# Design review of an antibody Fv against FlbD

The target was the flagellar protein FlbD from Bacillota, or possibly one domain of it.

Target sequence: MIQLTRINGKAFTLNALLIEQVEALPDTTISLTTGKKIIVKDTEYEVTKKTRAFYKEIGLFASNMTEKGAQDV

Starting Fv: VH: EVQLVQSGAEVKKPGESLKISCKGSGYSLTDLFIGWVRQMPGKGLEWMGIISVYDSRIRYSPSFQGQVTISADKSITTAYLQWSSLKASDTAMYYCARMKTSRGEIYWGQGTLVTVSS VL: DIVMTQTPLSSPVTLGQPASISCRSSQSVDDNLLDSLLSWLQQRPGQPPRLLIYDGSNRASGVPDRFSGSGAGTDFTLKISRVEAEDVGVYYCMQRFQRPYTFGGGTKVEIK

Backbone model:
């Protein structure tokens, strides 16, 4: 989940795996794989940076889940 | 603080070229987006296109694609609108506008009157 | 392109009386979080446009509280509670939900 800001100023969280496309010209528009479209105050750069950080977390977590999941059960 | 200053009025003949400018100040280069709006005499507003000054990405309105060229020079925070061959129908007031995406606000230049007559 | 239709085209109003301007879009200009990407502009005679209302209902800085915006989806209204002489001009709605951004045809407000 990444934290973003609606155009009304309220924060919300988004599952970044749902992001299909991000484009700012000038309003940052996020097209979701579900067909939904949301517009955020975050810049295209900020959304991209948060999404990259999330993907690194999932990769590390998924790798750890593979190695450690048998231990926790 | 956001300010947009446009170049002065122009009187031209059909077939001449023209480049008008819009210089911005008071903001970060990475979020400088300049749109161009035409207002023909006695008519409403028409969105022509927009440019990100930082990376020069451009999106034209379909009716203006191929009719004008939008460009920018990020070193002086300036956007441009240019014609290679003016027509009498290009006679209009041209505004530049900046949207401040974090607040939904729009800042307008003072306008550049372009008169094209034979 | 999203077509924006304003009514009326002209609104002659007695000084001190209310005015109401309608804007309808050919498709919703709300995103899926239900935020409206609809603005209202004022253009006084001989001046550049000025932002009055952004995102459906928010007054821009320095705009008097006699101006109010309402609506959602495809149907939006600008109201002036008591028209003053300085309110003469042309009012435009503008959507910024989908590129290209588009304007309504304008509504001229004048004192009769």
């Amino acid at each position: 989940m990444i934290q973003l800001t609606r155009i009304n100023g309220k924060a919300f969280t988004l599952n970044a795996l749902l992001i299909e496309q991000v484009e700012a010209l000038p309003d940052t528009t996020i097209s979701l794989t579900t067909g939904k479209k949301i517009i955020v105050k975050d810049t295209e750069y900020e959304v991209t940076k948060k999404t990259r950080a999330f993907y690194k977390e999932i990769g590390l977590f998924a790798s750890n889940m593979t190695e450690k999941g048998a231990q926790d059960v | 603080e956001v300010q947009l200053v446009q170049s002065g009025a122009e009187v031209k003949k059909p077939g001449e070229s023209l480049k008008i400018s819009c210089k911005g100040s008071g903001y970060s280069l990475t979020d400088l987006f300049i749109g161009w709006v035409r207002q023909m005499p006695g008519k409403g507003l028409e969105w022509m296109g927009i440019i990100s000054v930082y990376d020069s990405r451009i999106r034209y309105s379909p009716s203006f694609q191929g009719q004008v060229t939008i460009s920018a020079d990020k070193s002086i925070t300036t956007a441009y609108l240019q014609w290679s061959s003016l027509k009498a129908s290009d006679t209009a007031m041209y505004y530049c506008a900046r949207m401040k995406t974090s607040r939904g606000e729009i800042y307008w230049g003072q306008g550049t009157l372009v008169t094209v007559s034979s | 392109d999203i077509v924006m239709t304003q009514t009326p085209l002209s609104s002659p109003v007695t000084l001190g009386q209310p005015a109401s301007i309608s804007c309808r879009s050919s498709q919703s200009v709300d995103d899926n979080l239900l935020d409206s990407l609809l603005s209202w502009l004022q253009q006084r005679p001989g001046q550049p446009p000025r932002l009055l209302i952004y995102d459906g209902s928010n007054r821009a800085s320095g705009v008097p509280d006699r101006f109010s915006g309402s609506g959602a989806g495809t149907d939006f209204t600008l109201k002036i509670s008591r028209v003053e002489a300085e309110d003469v001009g042309v009012y435009y709605c503008m959507q910024r939900f989908q590129r290209p951004y588009t304007f309504g045809g304008g509504t001229k407000v004048e004192i009769k």

The site included a loop with Leu25, Pro26 and Asp27, the acids Glu23 and Glu44, a strand from Lys36 to Ile39, and a patch formed by Arg6, Ile7 and Phe12. Numbering is sequential along each chain and follows no antibody convention. All structures and interface effects described here were computed, not measured.

1. Light-chain Asn32, which lay against target Lys36 and hydrogen-bonded to the Lys37 backbone, was changed to Leu. This binder was predicted to bind more strongly than the starting design and became the current lead. Leu kept the backbone-to-backbone bond, gave up the side-chain one and added packing on target Ile38. That nonpolar contact probably outweighed the losses, which included hydrogen bonds from light-chain Asp35 and Phe97.

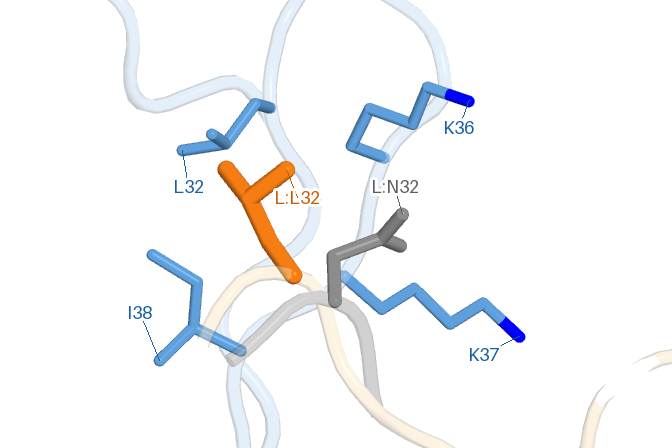
Light-chain Asn32 (gray) to Leu (orange), with target Lys36, Lys37 and Ile38 in blue. Throughout, dashed lines are the polar contacts of just the one model drawn; the text goes by what most predictions agree on, which may be fewer bonds.

2. Light-chain Leu33 to Tyr replaced a residue nestled against target Arg6, Phe12 and Ile38. The variant was expected to show weaker binding than the current lead. Tyr kept those neighbours but lost the backbone hydrogen bond to Arg6, perhaps because its larger ring displaced the loop.

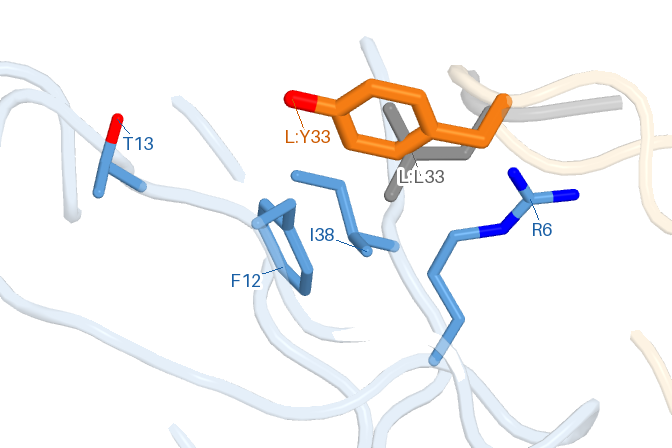
Light-chain Leu33 to Tyr, with target Arg6, Phe12 and Ile38.

3. Heavy-chain Phe33 to Tyr was paired with light-chain Asp31 to Met. Phe had rested on target Leu25 and Pro26, while Asp had touched Ile38 and hydrogen-bonded to the Ile39 backbone. Modelled binding was far weaker than for the current lead. The Fv could not be placed reliably, so no contacts explained the result, and neither edit could be singled out.

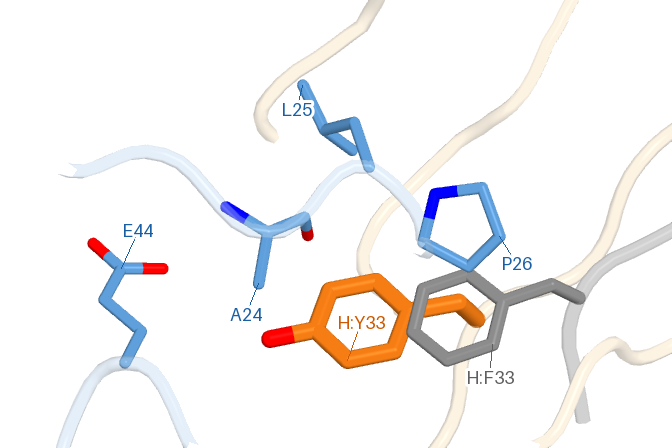
Heavy-chain Phe33 to Tyr, with target Ala24, Leu25 and Pro26.

4. Light-chain Gln98, which only grazed target Lys37, became Ser. As a result, predicted affinity was neither gained nor lost, and the edit was not kept. Ser was equally peripheral, and a new salt bridge from heavy-chain Arg57 to target Glu23 brought no evident benefit.

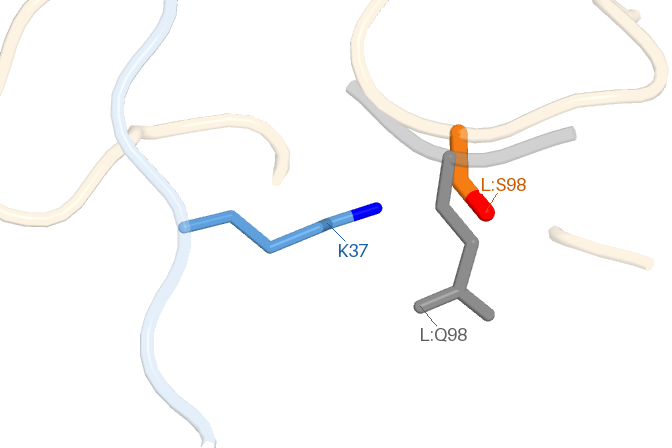
Light-chain Gln98 to Ser, with target Lys37.

5. Light-chain Arg99 to His replaced a residue that formed a salt bridge with target Glu23 and a hydrogen bond to the Leu25 backbone. The model suggested much higher affinity, and this variant became the current lead. His kept only the hydrogen bond. Heavy-chain Arg57 paired with Glu23, and heavy-chain Thr101 and Ser102 gained hydrogen bonds to target Pro26 and Asp27. The shorter side chain may have let this target loop settle better between the chains.

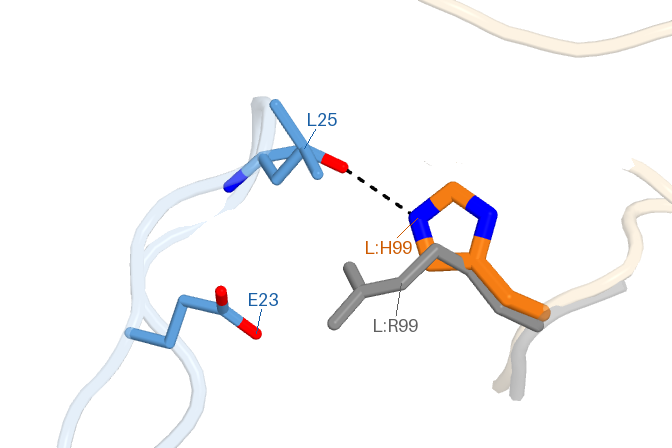
Light-chain Arg99 to His, with target Glu23 and Leu25.

6. Heavy-chain Lys100 to Asp was evaluated with light-chain Leu32 to Val. Lys had brushed target Pro26 and Asp27, and Leu had packed against Lys36 and Ile38. This binder was predicted to bind far more weakly than the current lead. Val retained Leu's contacts, but Asp made no lasting contact, and heavy-chain Thr101 and Ser102 lost their hydrogen bonds to the target loop. Repulsion from target Asp27 was plausible, though neither edit was tested alone.

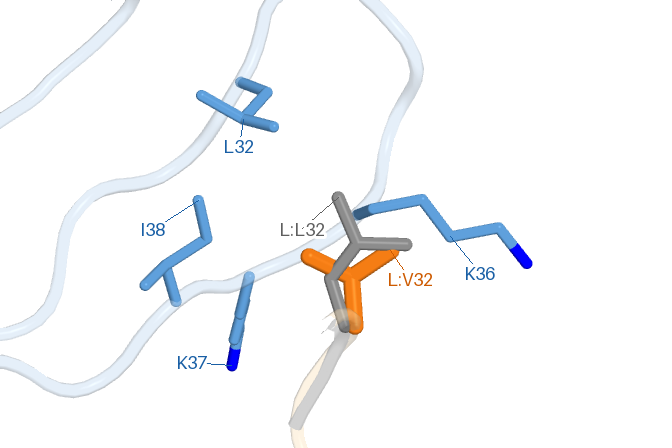
Light-chain Leu32 to Val, with target Lys36, Lys37 and Ile38.

7. Light-chain Leu37, which sat against target Ile7 and Ile39, became Trp. The variant was expected to show much weaker binding than the current lead. Trp touched both isoleucines and also reached target Asp27, while heavy-chain Thr101 and Ser102 lost hydrogen bonds. The indole was probably too bulky to fit without disturbing the heavy-chain loop.

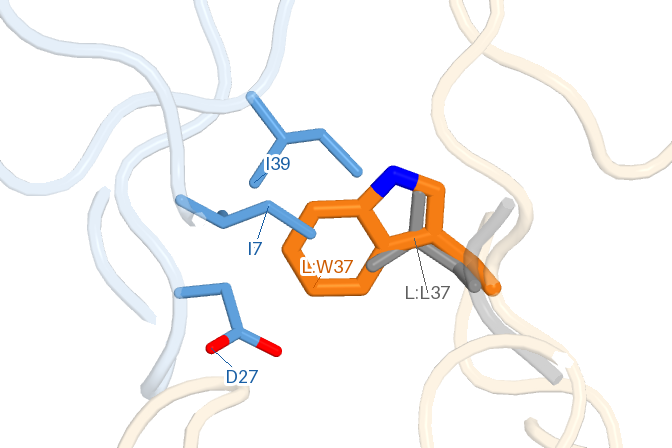
Light-chain Leu37 to Trp, with target Ile7, Asp27 and Ile39.

8. Light-chain Leu32 to Phe altered the side chain lying on target Lys36 and Ile38. In the prediction, the variant bound as strongly as the current lead, which kept Leu. Phe preserved the packing and the backbone bond to target Lys37, suggesting room for a ring but no reward for it.

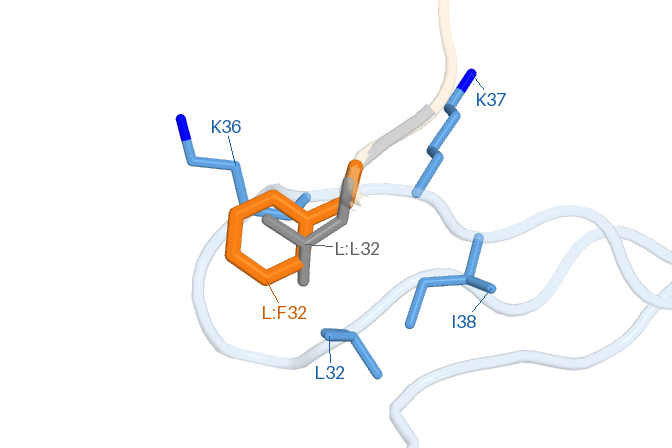
Light-chain Leu32 to Phe, with target Lys36, Lys37 and Ile38.

9. Heavy-chain Arg103, whose positive charge lay near that of target Lys41, became Tyr. Computed affinity neither rose nor fell appreciably, and Arg stayed. Tyr only skimmed target Asp27, and the like-charge pairing it removed had apparently cost little.

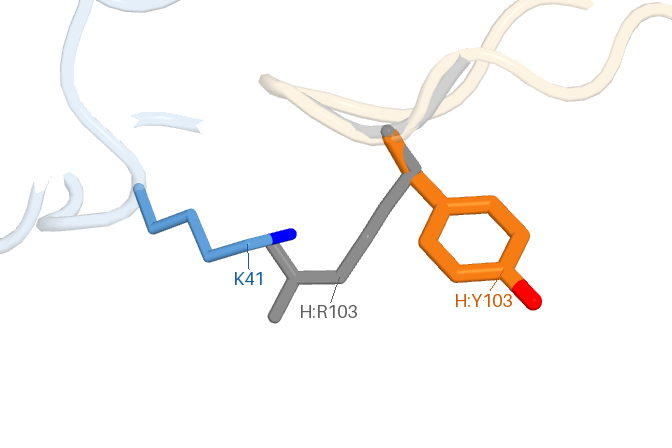
Heavy-chain Arg103 to Tyr, with target Lys41.

10. Heavy-chain Ile50 to Asn changed a residue packed against target Leu25 and Pro26. The model put affinity far below that of the current lead. Asn held no stable contact, and heavy-chain Arg57, Thr101 and Ser102 lost hydrogen bonds to the target backbone. A polar amide was probably a poor partner for this nonpolar surface.

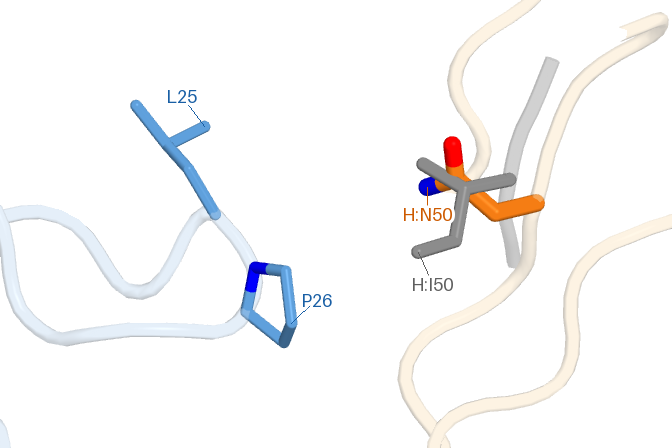
Heavy-chain Ile50 to Asn, with target Leu25 and Pro26.

11. Heavy-chain Lys100 to Gly was evaluated with light-chain Leu37 to Phe. Lys had lightly touched target Pro26 and Asp27, and Leu had rested on Ile7 and Ile39. This binder was predicted to bind more strongly than the current lead, and both edits were carried forward. Phe kept both isoleucine contacts, and Gly grazed Pro26. Heavy-chain Arg103 now lay on target Ile7 and formed a salt bridge with Asp27, although heavy-chain Ile50 and Thr101 lost their contacts with Pro26. A rearranged heavy-chain loop may explain the gain, which could not be assigned to either edit.

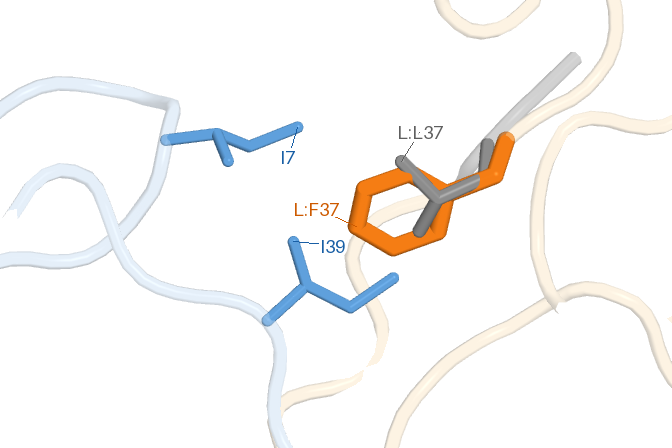
Light-chain Leu37 to Phe, with target Ile7 and Ile39.

12. Light-chain Asp31, which touched target Ile38 and hydrogen-bonded to the Ile39 backbone, became Ile. The variant was expected to show far weaker binding than the current lead. Ile packed against both residues but could not make that bond, and light-chain Leu32 and Leu33 lost their backbone bonds to target Lys37 and Arg6. Asp probably held the whole loop in register with the target strand.

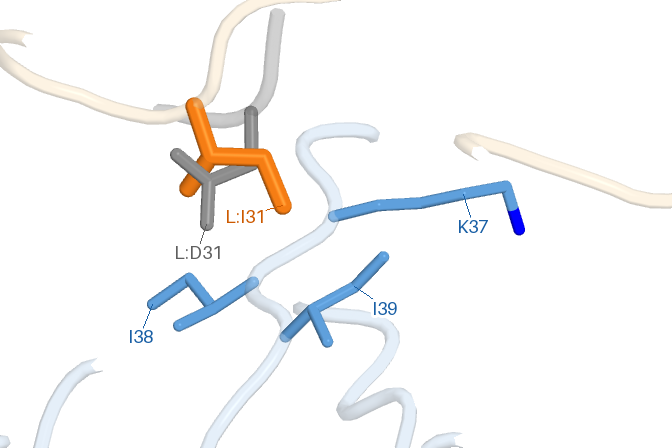
Light-chain Asp31 to Ile, with target Lys37, Ile38 and Ile39.

13. Light-chain Leu32 to Phe was tried on the new lead, where Leu still lay on target Lys36 and Ile38. Modelled binding matched that of the current lead, and Leu was retained. The contacts were again unchanged, so the two hydrophobic residues appeared interchangeable.

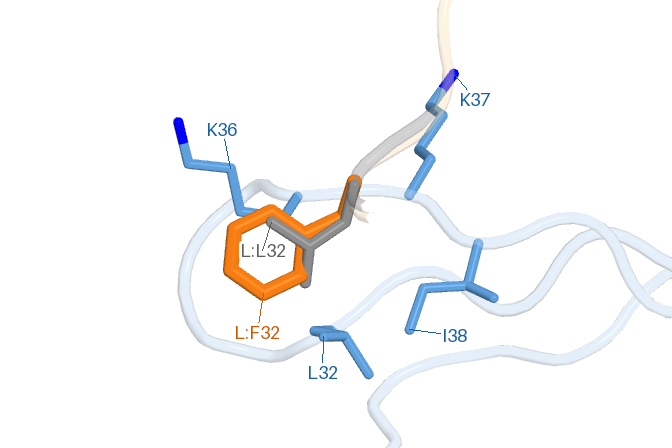
Light-chain Leu32 to Phe, beside target Lys36, Lys37 and Ile38.

14. Heavy-chain Gly100, in marginal contact with target Pro26, became Tyr. The edit brought no real gain or loss in predicted affinity and was not kept. Heavy-chain Thr101 regained packing on Pro26, but Tyr itself scarcely reached Pro26 and Asp27, and probably pointed away from the interface.

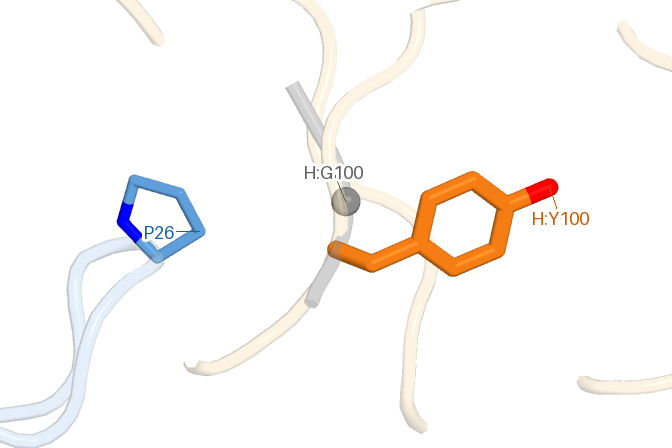
Heavy-chain Gly100 to Tyr, with target Pro26.

15. Heavy-chain Arg103 to Asn was combined with light-chain Asp31 to Trp. Arg had engaged target Ile7 and Asp27, while Asp had contacted Ile38 and the Ile39 backbone. The model suggested far lower affinity than for the current lead. It gave no dependable arrangement from which to read contacts. Losing the Asp31 hydrogen bond would fit variant 12, but the edits were not separated.

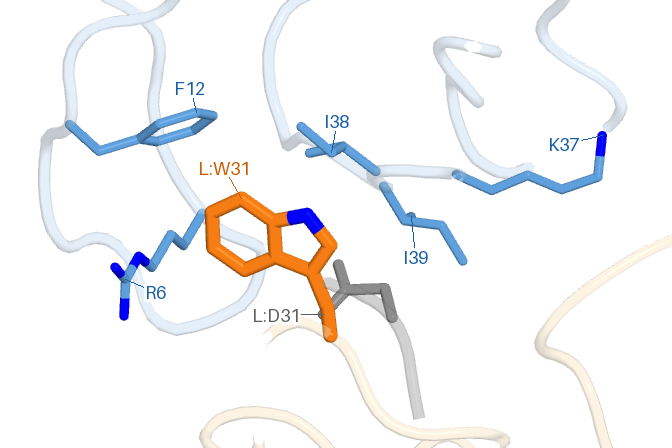
Light-chain Asp31 to Trp, with target Arg6, Phe12, Ile38 and Ile39.

16. Heavy-chain Gly100 to Met replaced a residue that just brushed target Pro26. This binder was predicted to bind about as strongly as the current lead, so Gly stayed. Like Tyr, Met skimmed target Pro26 and Asp27 while heavy-chain Thr101 returned to Pro26, again suggesting a peripheral position.

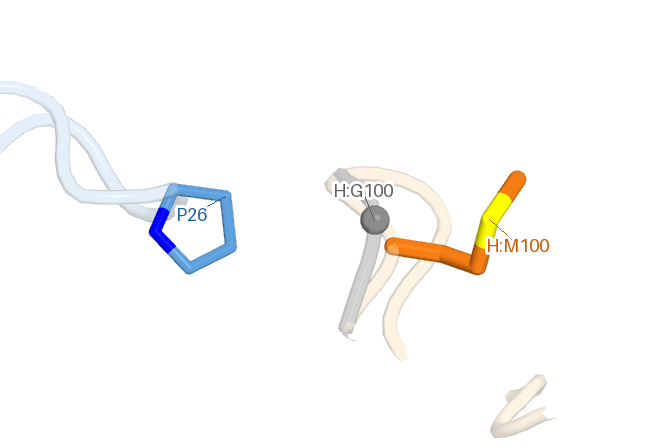
Heavy-chain Gly100 to Met, with target Pro26.

17. Heavy-chain Arg57, which formed salt bridges with target Glu23 and Glu44 and hydrogen-bonded to the Ala24 backbone, became Ala. The variant was expected to show binding on par with the current lead and was not adopted. Ala lost those interactions and only grazed target Leu25. They may have done little more than repay the cost of shedding water, particularly with heavy-chain Arg59 also paired to Glu23.

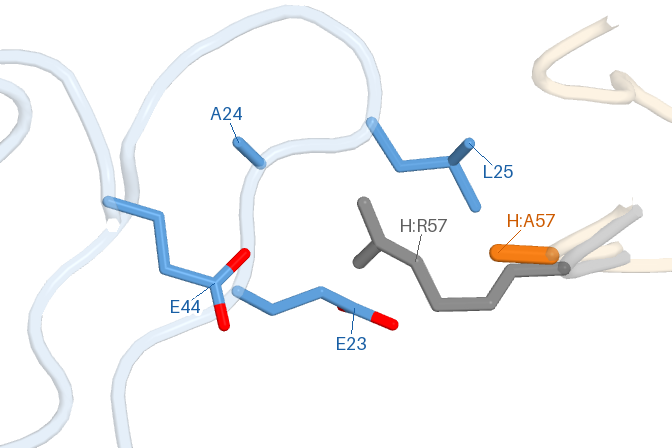
Heavy-chain Arg57 to Ala, with target Glu23, Ala24, Leu25 and Glu44.

The best design overall was variant 11, carrying light-chain Asn32 to Leu, Leu37 to Phe and Arg99 to His, with heavy-chain Lys100 to Gly. Its interface was modelled with confidence, and its predicted binding was far stronger than that of the starting design.

Final Fv: VH: EVQLVQSGAEVKKPGESLKISCKGSGYSLTDLFIGWVRQMPGKGLEWMGIISVYDSRIRYSPSFQGQVTISADKSITTAYLQWSSLKASDTAMYYCARMGTSRGEIYWGQGTLVTVSS VL: DIVMTQTPLSSPVTLGQPASISCRSSQSVDDLLLDSFLSWLQQRPGQPPRLLIYDGSNRASGVPDRFSGSGAGTDFTLKISRVEAEDVGVYYCMQRFQHPYTFGGGTKVEIK

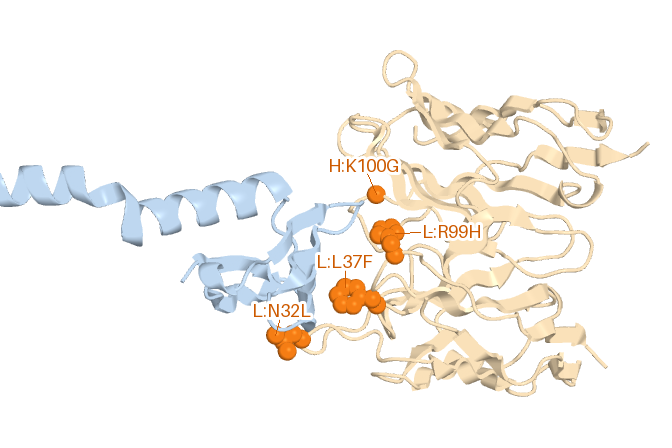
The final complex, with the target pale blue, the Fv pale orange and side chains that differ from the start as orange spheres.

Along the target strand, the predictions favored backbone hydrogen bonds supported by nonpolar packing. In the light chain, that meant Asp31 bonding to target Ile39, Leu or Phe at position 32 over Ile38, and Leu rather than Tyr at 33. Every variant that replaced Asp31 fared far worse, though only the Ile edit was tested alone. Against target Ile7 and Ile39, light-chain position 37 accommodated Leu or Phe, whereas Trp was strongly disfavored.

Around target Leu25 and Pro26, the predictions favored His over Arg at light-chain 99 and nonpolar Ile over Asn at heavy-chain 50. Heavy-chain Phe33 and Met99 also covered this surface, and light-chain Arg96 and heavy-chain Arg103 paired with target Asp27, although the value of those contacts was not isolated. Heavy-chain position 100 accepted Gly, Tyr or Met, while Asp there remained suspect. Light-chain 98 and heavy-chain 57 tolerated smaller residues. Overall, the predictions gave little reason to pursue more salt bridges to target Glu23 or Glu44, and good reason to avoid edits that broke the hydrogen bonds from light-chain Asp31 and Leu33.